# Side-chain replacements in a minibinder against a DUF551 protein

The target was a DUF551 domain-containing protein from Pseudomonadota, possibly represented by a single domain. Its site combined nonpolar side chains, notably tryptophan, methionine and proline, with charged arginines and glutamates.

Target sequence: MSEQAYRAAVDAAVARWRLDRRGEPLTCLAFDGALPGRCHENAAAYVTKHGGEVVRGFLVMHPDGWPEVWVMPHSVVRTETGLVDVTLPADQLRWLGFYPLLDAIDGFEKLAQRFTRESRPIAL

Starting binder sequence: PEYIEEKTENSSYSLYRDPKKDELITRRSIRKDGKNIEVIKIIKNGRWSLIYKTEEGTKTFYF

Co-folded model of the target and the binder:
Amino acid sequence: MSEQAYRAAVDAAVARWRLDRRGEPLTCLAFDGALPGRCHENAAAYVTKHGGEVVRGFLVMHPDGWPEVWVMPHSVVRTETGLVDVTLPADQLRWLGFYPLLDAIDGFEKLAQRFTRESRPIAL
Amino acid sequence: PEYIEEKTENSSYSLYRDPKKDELITRRSIRKDGKNIEVIKIIKNGRWSLIYKTEEGTKTFYF
Repeated sequence: MSEQAYRAAVDAAVARWRLDRRGEPLTCLAFDGALPGRCHENAAAYVTKHGGEVVRGFLVMHPDGWPEVWVMPHSVVRTETGLVDVTLPADQLRWLGFYPLLDAIDGFEKLAQRFTRESRPIAL
Repeated sequence: PEYIEEKTENSSYSLYRDPKKDELITRRSIRKDGKNIEVIKIIKNGRWSLIYKTEEGTKTFYF
């Protein structure tokens, strides 16, 4: 059930990306204590300290001229002003579209780790 | 450790996985119009990074 839900969520993110390459608006927010490569922990730590809500989803990377997309699980923070990323610098975020999960998935981090073997890009 | 490689005339894919080290590295490269573009995805200890290489340079993303 959860595994099927995770795979369906990846497919939904790609389908949304095909319709809107920009994804949800997502801004960069500097956060003291954030560590590179620790998006899930960074988002949780931000919420613990400042409030808000952790939002799980996927980043889709589509570099210029590339015929495929890469889908990476990611966590950000919903604030009163919108979604913010506390992990990636702004110059990296502009290459990426963010697609929040439509339905919560229990154990999202563990499922994302388990399905890392599907690391091939998704052909368009 | 496990290693898989697939090649075509204009593309390659490889996967290296070491479950004892919780490490997975994939490489996807495509040659088109004389240009080579390569994406390397590194997953180690549950952490993600992506290396995007073109003739113009390399970008590294730490998720």

The 63-residue binder met this surface mainly through side chains on its six strands. Each step made one or two replacements in the best design so far, called the reference. All structures and all gains, losses and ties in binding were computed, not measured.

## Step 1: N45D and K59R

Per the model, binding after N45D and K59R moved neither up nor down, and the starting design remained the reference. On strand 6, arginine lay against target W95 as lysine had, while the new loop aspartate only grazed target R38. Elsewhere, binder K41 left target W70, and binder R47 met target G37 but lost its salt bridge to target E41.

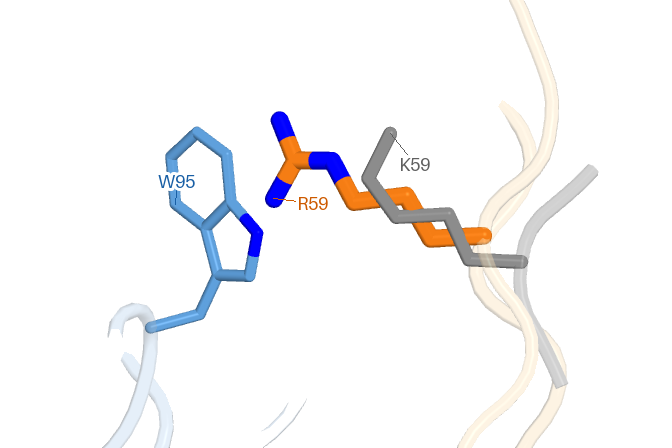
K59R beside target W95, with the old side chain gray, the new one orange and target residues blue. Dashes in these pictures mark polar contacts in a single prediction; some don't hold up in repeat predictions, and the text doesn't count them.

## Step 2: F63M

Carrying F63M, the binder was predicted to bind like the reference, which was retained. The terminal methionine covered target L59, M72 and L88 as phenylalanine had, keeping the backbone hydrogen bond to target C39 but not to target R38. This nonpolar patch apparently did not require a ring.

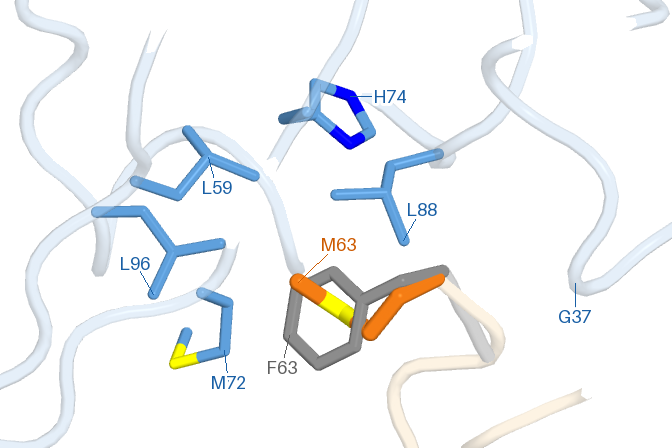
F63M among target L59, M72, H74 and L88.

## Step 3: W48D

The W48D variant was expected to bind about as tightly as the reference and was set aside. On strand 5, tryptophan's packing against target P73 and T116 gave way to a salt bridge with target R117. The charge pair may have offset the lost surface contact.

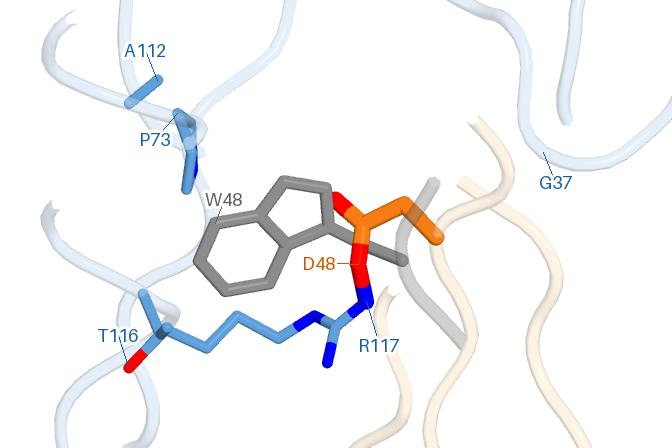
W48D near target P73, T116 and R117.

## Step 4: V39I and T60I

Modelled binding stayed level after V39I and T60I, and neither was kept. Isoleucine 39 met target W66 and W70 as valine had. Binder position 60 still hydrogen-bonded to target Q92 through its backbone, an interaction that needed no threonine hydroxyl.

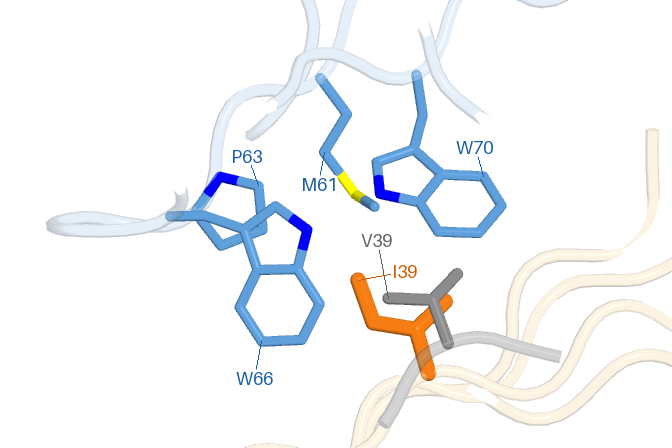
V39I with target M61, P63, W66 and W70.

## Step 5: E2D

With E2D, the binder matched the reference in predicted binding, so the reference stood. Neither acidic side chain made lasting contact with the target from this position on strand 1.

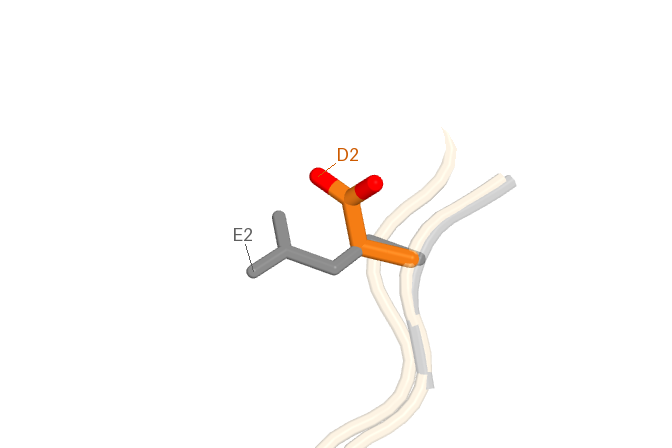
E2D, with the old binder laid onto the new pose and no target residue near enough to draw.

## Step 6: E38M

The E38M variant was computed to hold the target about as tightly as the reference and was not adopted. Both side chains merely brushed target W66 from strand 4, which may explain why removing the charge mattered little.

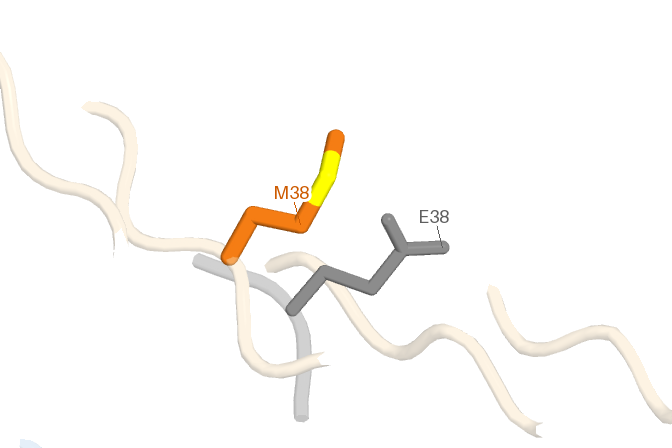
E38M, with no target residue close enough to show.

## Step 7: Y13F

Per the model, binding after Y13F moved upward, and the variant became the reference. Both rings rested on target R120 from strand 2, so the hydroxyl was evidently dispensable for that packing.

Elsewhere, binder K32 gained a hydrogen bond to the target G65 backbone and binder L50 reached target M72. Binder K41 lost its packing against target W70, and binder R47 its salt bridge. These mixed shifts offered no clear cause for the gain.

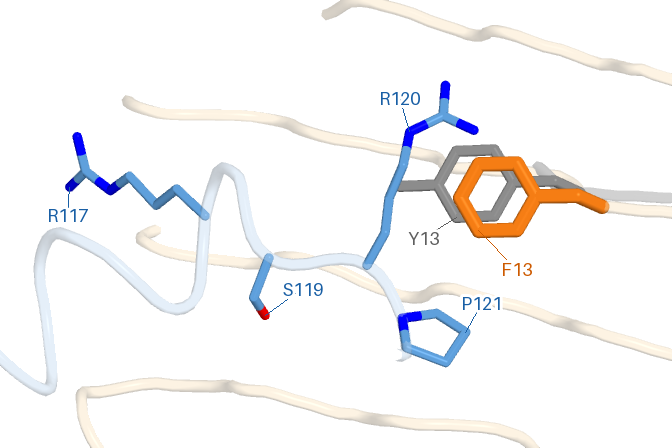
Y13F beside target R117, S119, R120 and P121.

## Step 8: I37L and V39E

Carrying I37L and V39E, the binder was predicted to bind worse than the reference and was dropped. The original strand 4 residues had touched target W66 and W70, respectively, but the variant could not be placed reliably. A carboxylate beside tryptophan rings was plausibly costly, although the leucine could also have contributed.

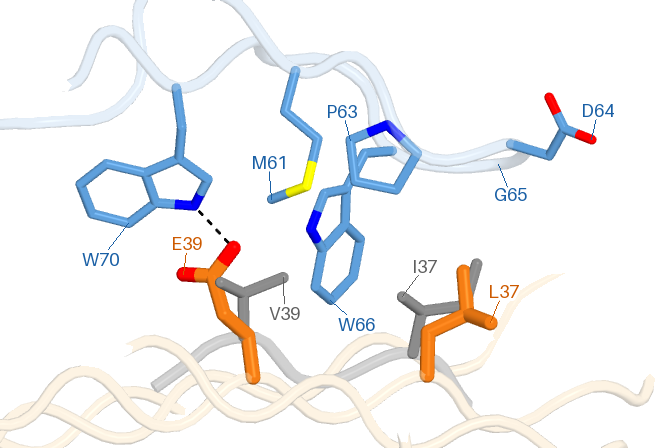
V39E and I37L near target P63, W66 and W70.

## Step 9: S29T

The S29T variant was expected to bind less tightly than the reference, so serine stayed. Serine had made no stable target contact from strand 3, and threonine only skimmed target W66. The contacts did not explain the decline.

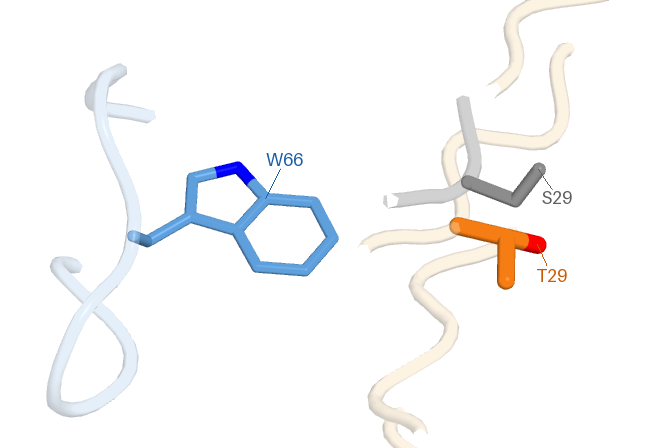
S29T near target W66.

## Step 10: F13S and I43F

Computed binding fell after F13S and I43F, and both were discarded. Serine lost the ring's contact with target R120, while the bulkier residue 43 met target R117 instead of T116. Binder W48 and L50 also parted from target P73 and M72, respectively. Either replacement could have been responsible.

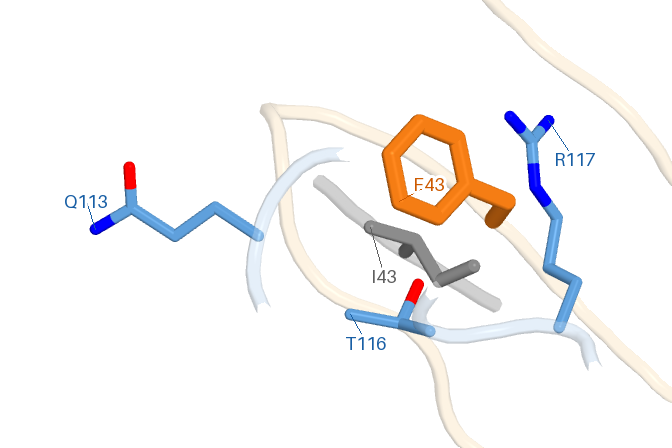
I43F with target Q113, T116 and R117.

## Step 11: S29T and F61E

With S29T and F61E, the binder was predicted to bind far worse than the reference, which stood. No dependable pose emerged. On strand 6, F61 had nestled against target M61, Q92, W95 and L96, a largely nonpolar setting ill suited to a carboxylate. Because S29T alone had cost less, F61E probably deepened the loss.

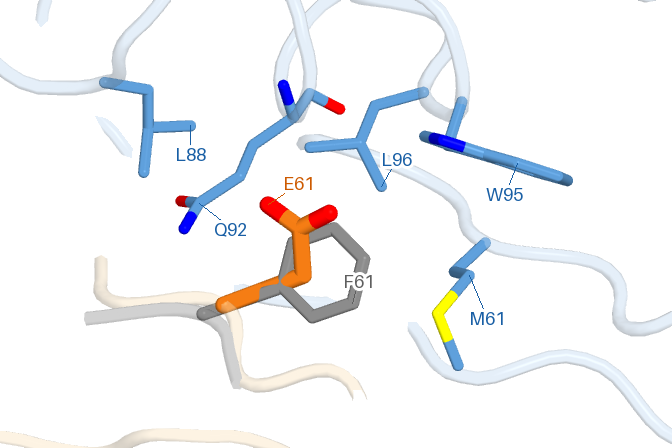
F61E, laid onto the earlier design's pose, among target M61, Q92, W95 and L96.

## Step 12: E6Y and S29Q

The variant with E6Y and S29Q was computed to bind far less tightly than the reference and was rejected. Its placement was uncertain. Tyrosine could not reproduce the salt bridge from binder E6 to target R120, but position 29 had also proved sensitive, so the cause remained unresolved.

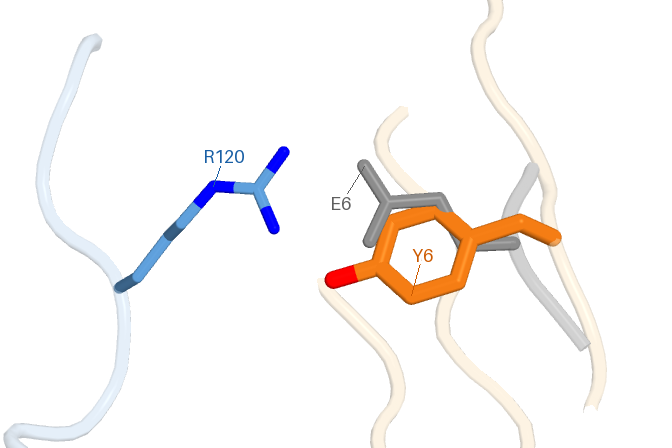
E6Y, laid onto the earlier design's pose, beside target R120.

## Step 13: R28V and R47Q

In the model, binding moved downward after R28V and R47Q, and neither was retained. Valine still touched target W70 from strand 3 but gave up the salt bridge to target E68, and binder K32 lost its bond to target G65. Glutamine stayed against target R38 without the like-charge pairing. Any relief from that repulsion was apparently outweighed.

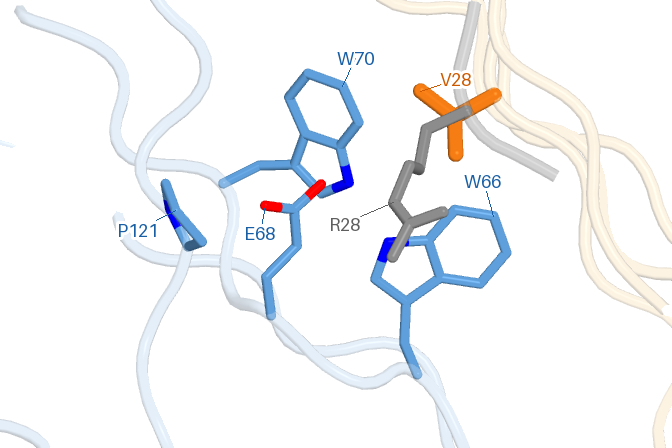
R28V with target W66, E68, W70 and P121.

## Step 14: V39I and K41Q

Carrying V39I and K41Q, the binder was predicted to bind better than the reference and took its place. Where the reference's valine had touched only target W70, the larger isoleucine also reached target P63 and W66. Lysine had hydrogen-bonded to target S119; glutamine bonded to that residue's backbone and lay against target W70. Binder T26 also met this ring, and binder R47 regained its salt bridge to target E41.

Fuller packing around the tryptophans was a plausible cause. V39I had been neutral alongside T60I in an earlier background, however, and K41Q was never tested alone, so the credit belonged to the pair.

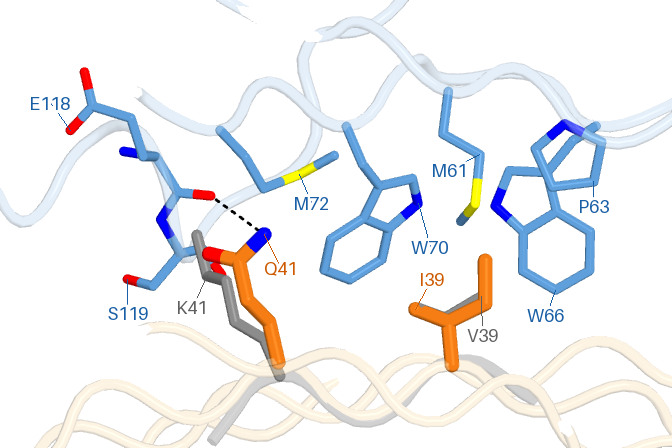
K41Q and V39I among target P63, W66, W70 and S119.

## Step 15: I37S

The I37S variant was expected to bind more tightly than the reference and was carried forward. Serine preserved isoleucine's contact with target W66 and added a hydrogen bond to it. Tryptophan offers polar groups as well as a nonpolar face, which may have made a small hydroxyl-bearing partner suitable. Farther away, binder R17 and L24 settled against target R117, and binder I43 against target T116, although some other contacts lapsed.

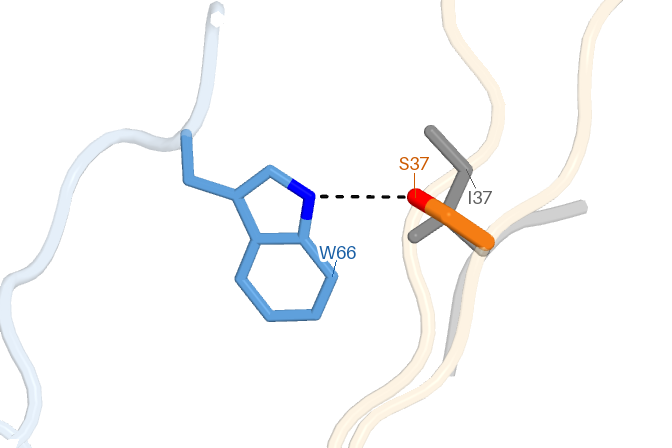
I37S beside target W66.

## Step 16: T26I

Predicted binding neither rose nor fell after T26I, and threonine stayed. Isoleucine extended this strand 3 contact from target W70 to R120 and P121, but the salt bridges of binder E6 and R47 disappeared. Added packing and lost charge pairing may have cancelled.

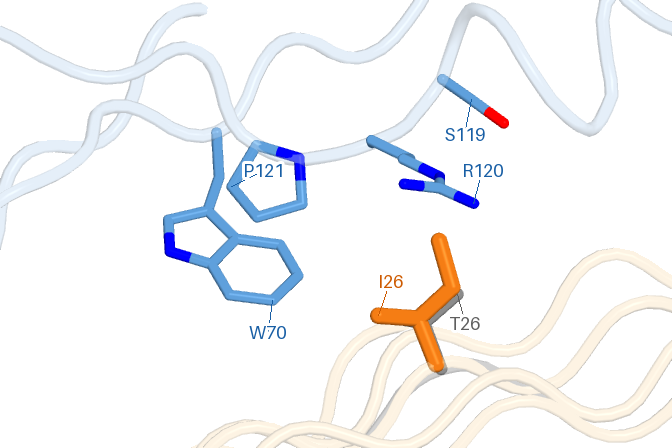
T26I with target W70, S119, R120 and P121.

## Step 17: F13E and T26F

With F13E and T26F, the binder was modelled as binding worse than the reference and was set aside. Glutamate exchanged ring packing against target R120 for a salt bridge, while binder E6 lost its own bridge to that arginine. Phenylalanine 26 reached beyond target W70 to R120 and P121, as isoleucine had. The charge pair thus seemed merely relocated, though neither replacement was isolated.

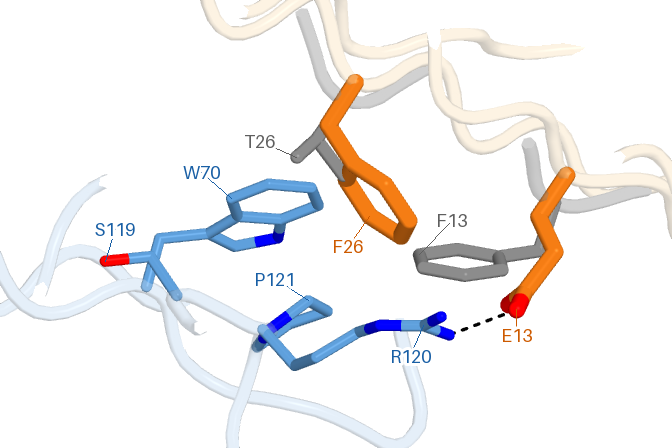
T26F and F13E near target W70, R120 and P121.

## Step 18: F13Y and W48Y

The variant with F13Y and W48Y was predicted to bind less tightly than the reference and was not kept. Residue 13 still met target R120, and residue 48 still covered target M72, P73 and T116, although binder Y52 left target M61. The decline was consistent with reversing step 7, but a contribution from W48Y could not be excluded.

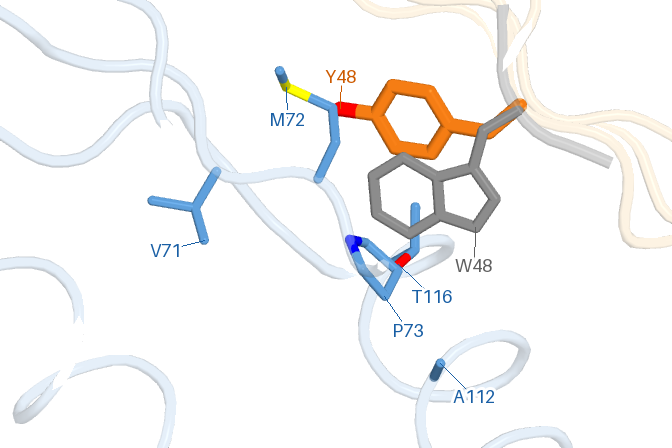
W48Y with target M72, P73 and T116.

## Step 19: R28H

Per the model, binding after R28H dropped far below that of the reference, so arginine remained. Arginine had lain along target W66, E68 and W70 while forming a salt bridge with the glutamate. Histidine, shorter and mostly neutral, kept the tryptophan contacts and touched target P121 but lost target E68. Binder T26 and I30 also left target W70 and P67, respectively. Together with step 13, this suggested a need for both reach and positive charge.

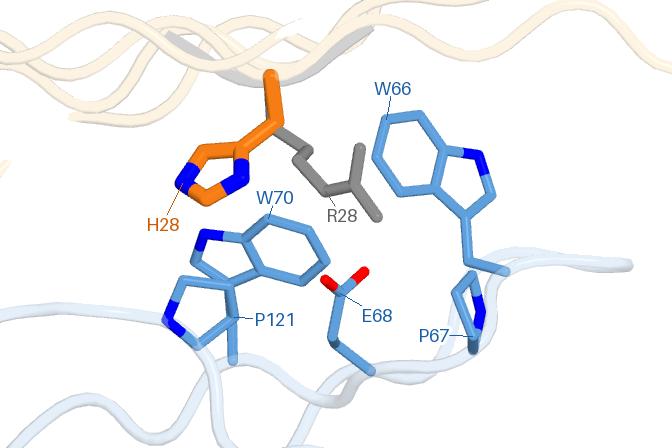
R28H among target W66, P67, E68, W70 and P121.

## The final design

The best design was that of step 15, carrying Y13F, I37S, V39I and K41Q. Its predicted binding was far better than that of the start, and its interface was modelled with confidence.

Final binder sequence: PEYIEEKTENSSFSLYRDPKKDELITRRSIRKDGKNSEIIQIIKNGRWSLIYKTEEGTKTFYF

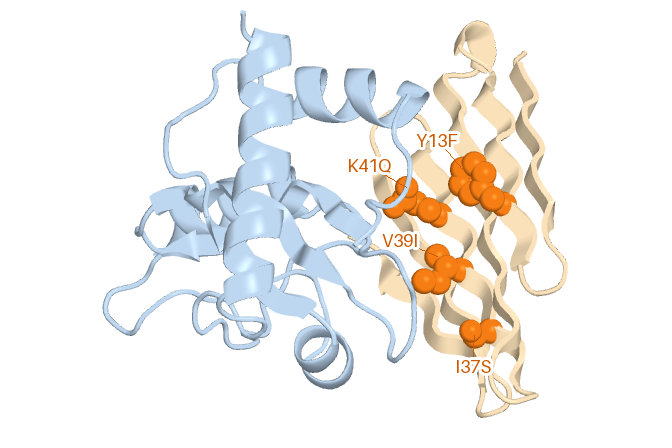
The whole final complex, with the target pale blue, the binder pale orange and side chains that differ from the start as orange spheres.

## What the target asked of a binder

Around target W66, E68 and W70, the predictions favored close packing combined with polar bonds: a long cation at binder position 28, a small hydrogen-bonding residue at 37, and isoleucine at 39 together with glutamine at 41. At target R120, they favored phenylalanine at binder position 13, accompanied by the retained glutamate at 6. On the binder's last strand, F61 lay against target W95 and L96, while backbone hydrogen bonds linked the binder's tail to target Q92, G37 and C39.

Methionine at binder position 63, aspartate at 48 and isoleucine at 26 were tolerated without predicted gain. The predictions argued most directly against histidine at 28 and threonine at 29. With less certainty, because the replacements came in pairs, they also disfavored acids at the nonpolar positions 39 and 61, removal of the ring at 13, and loss of the charge at 6.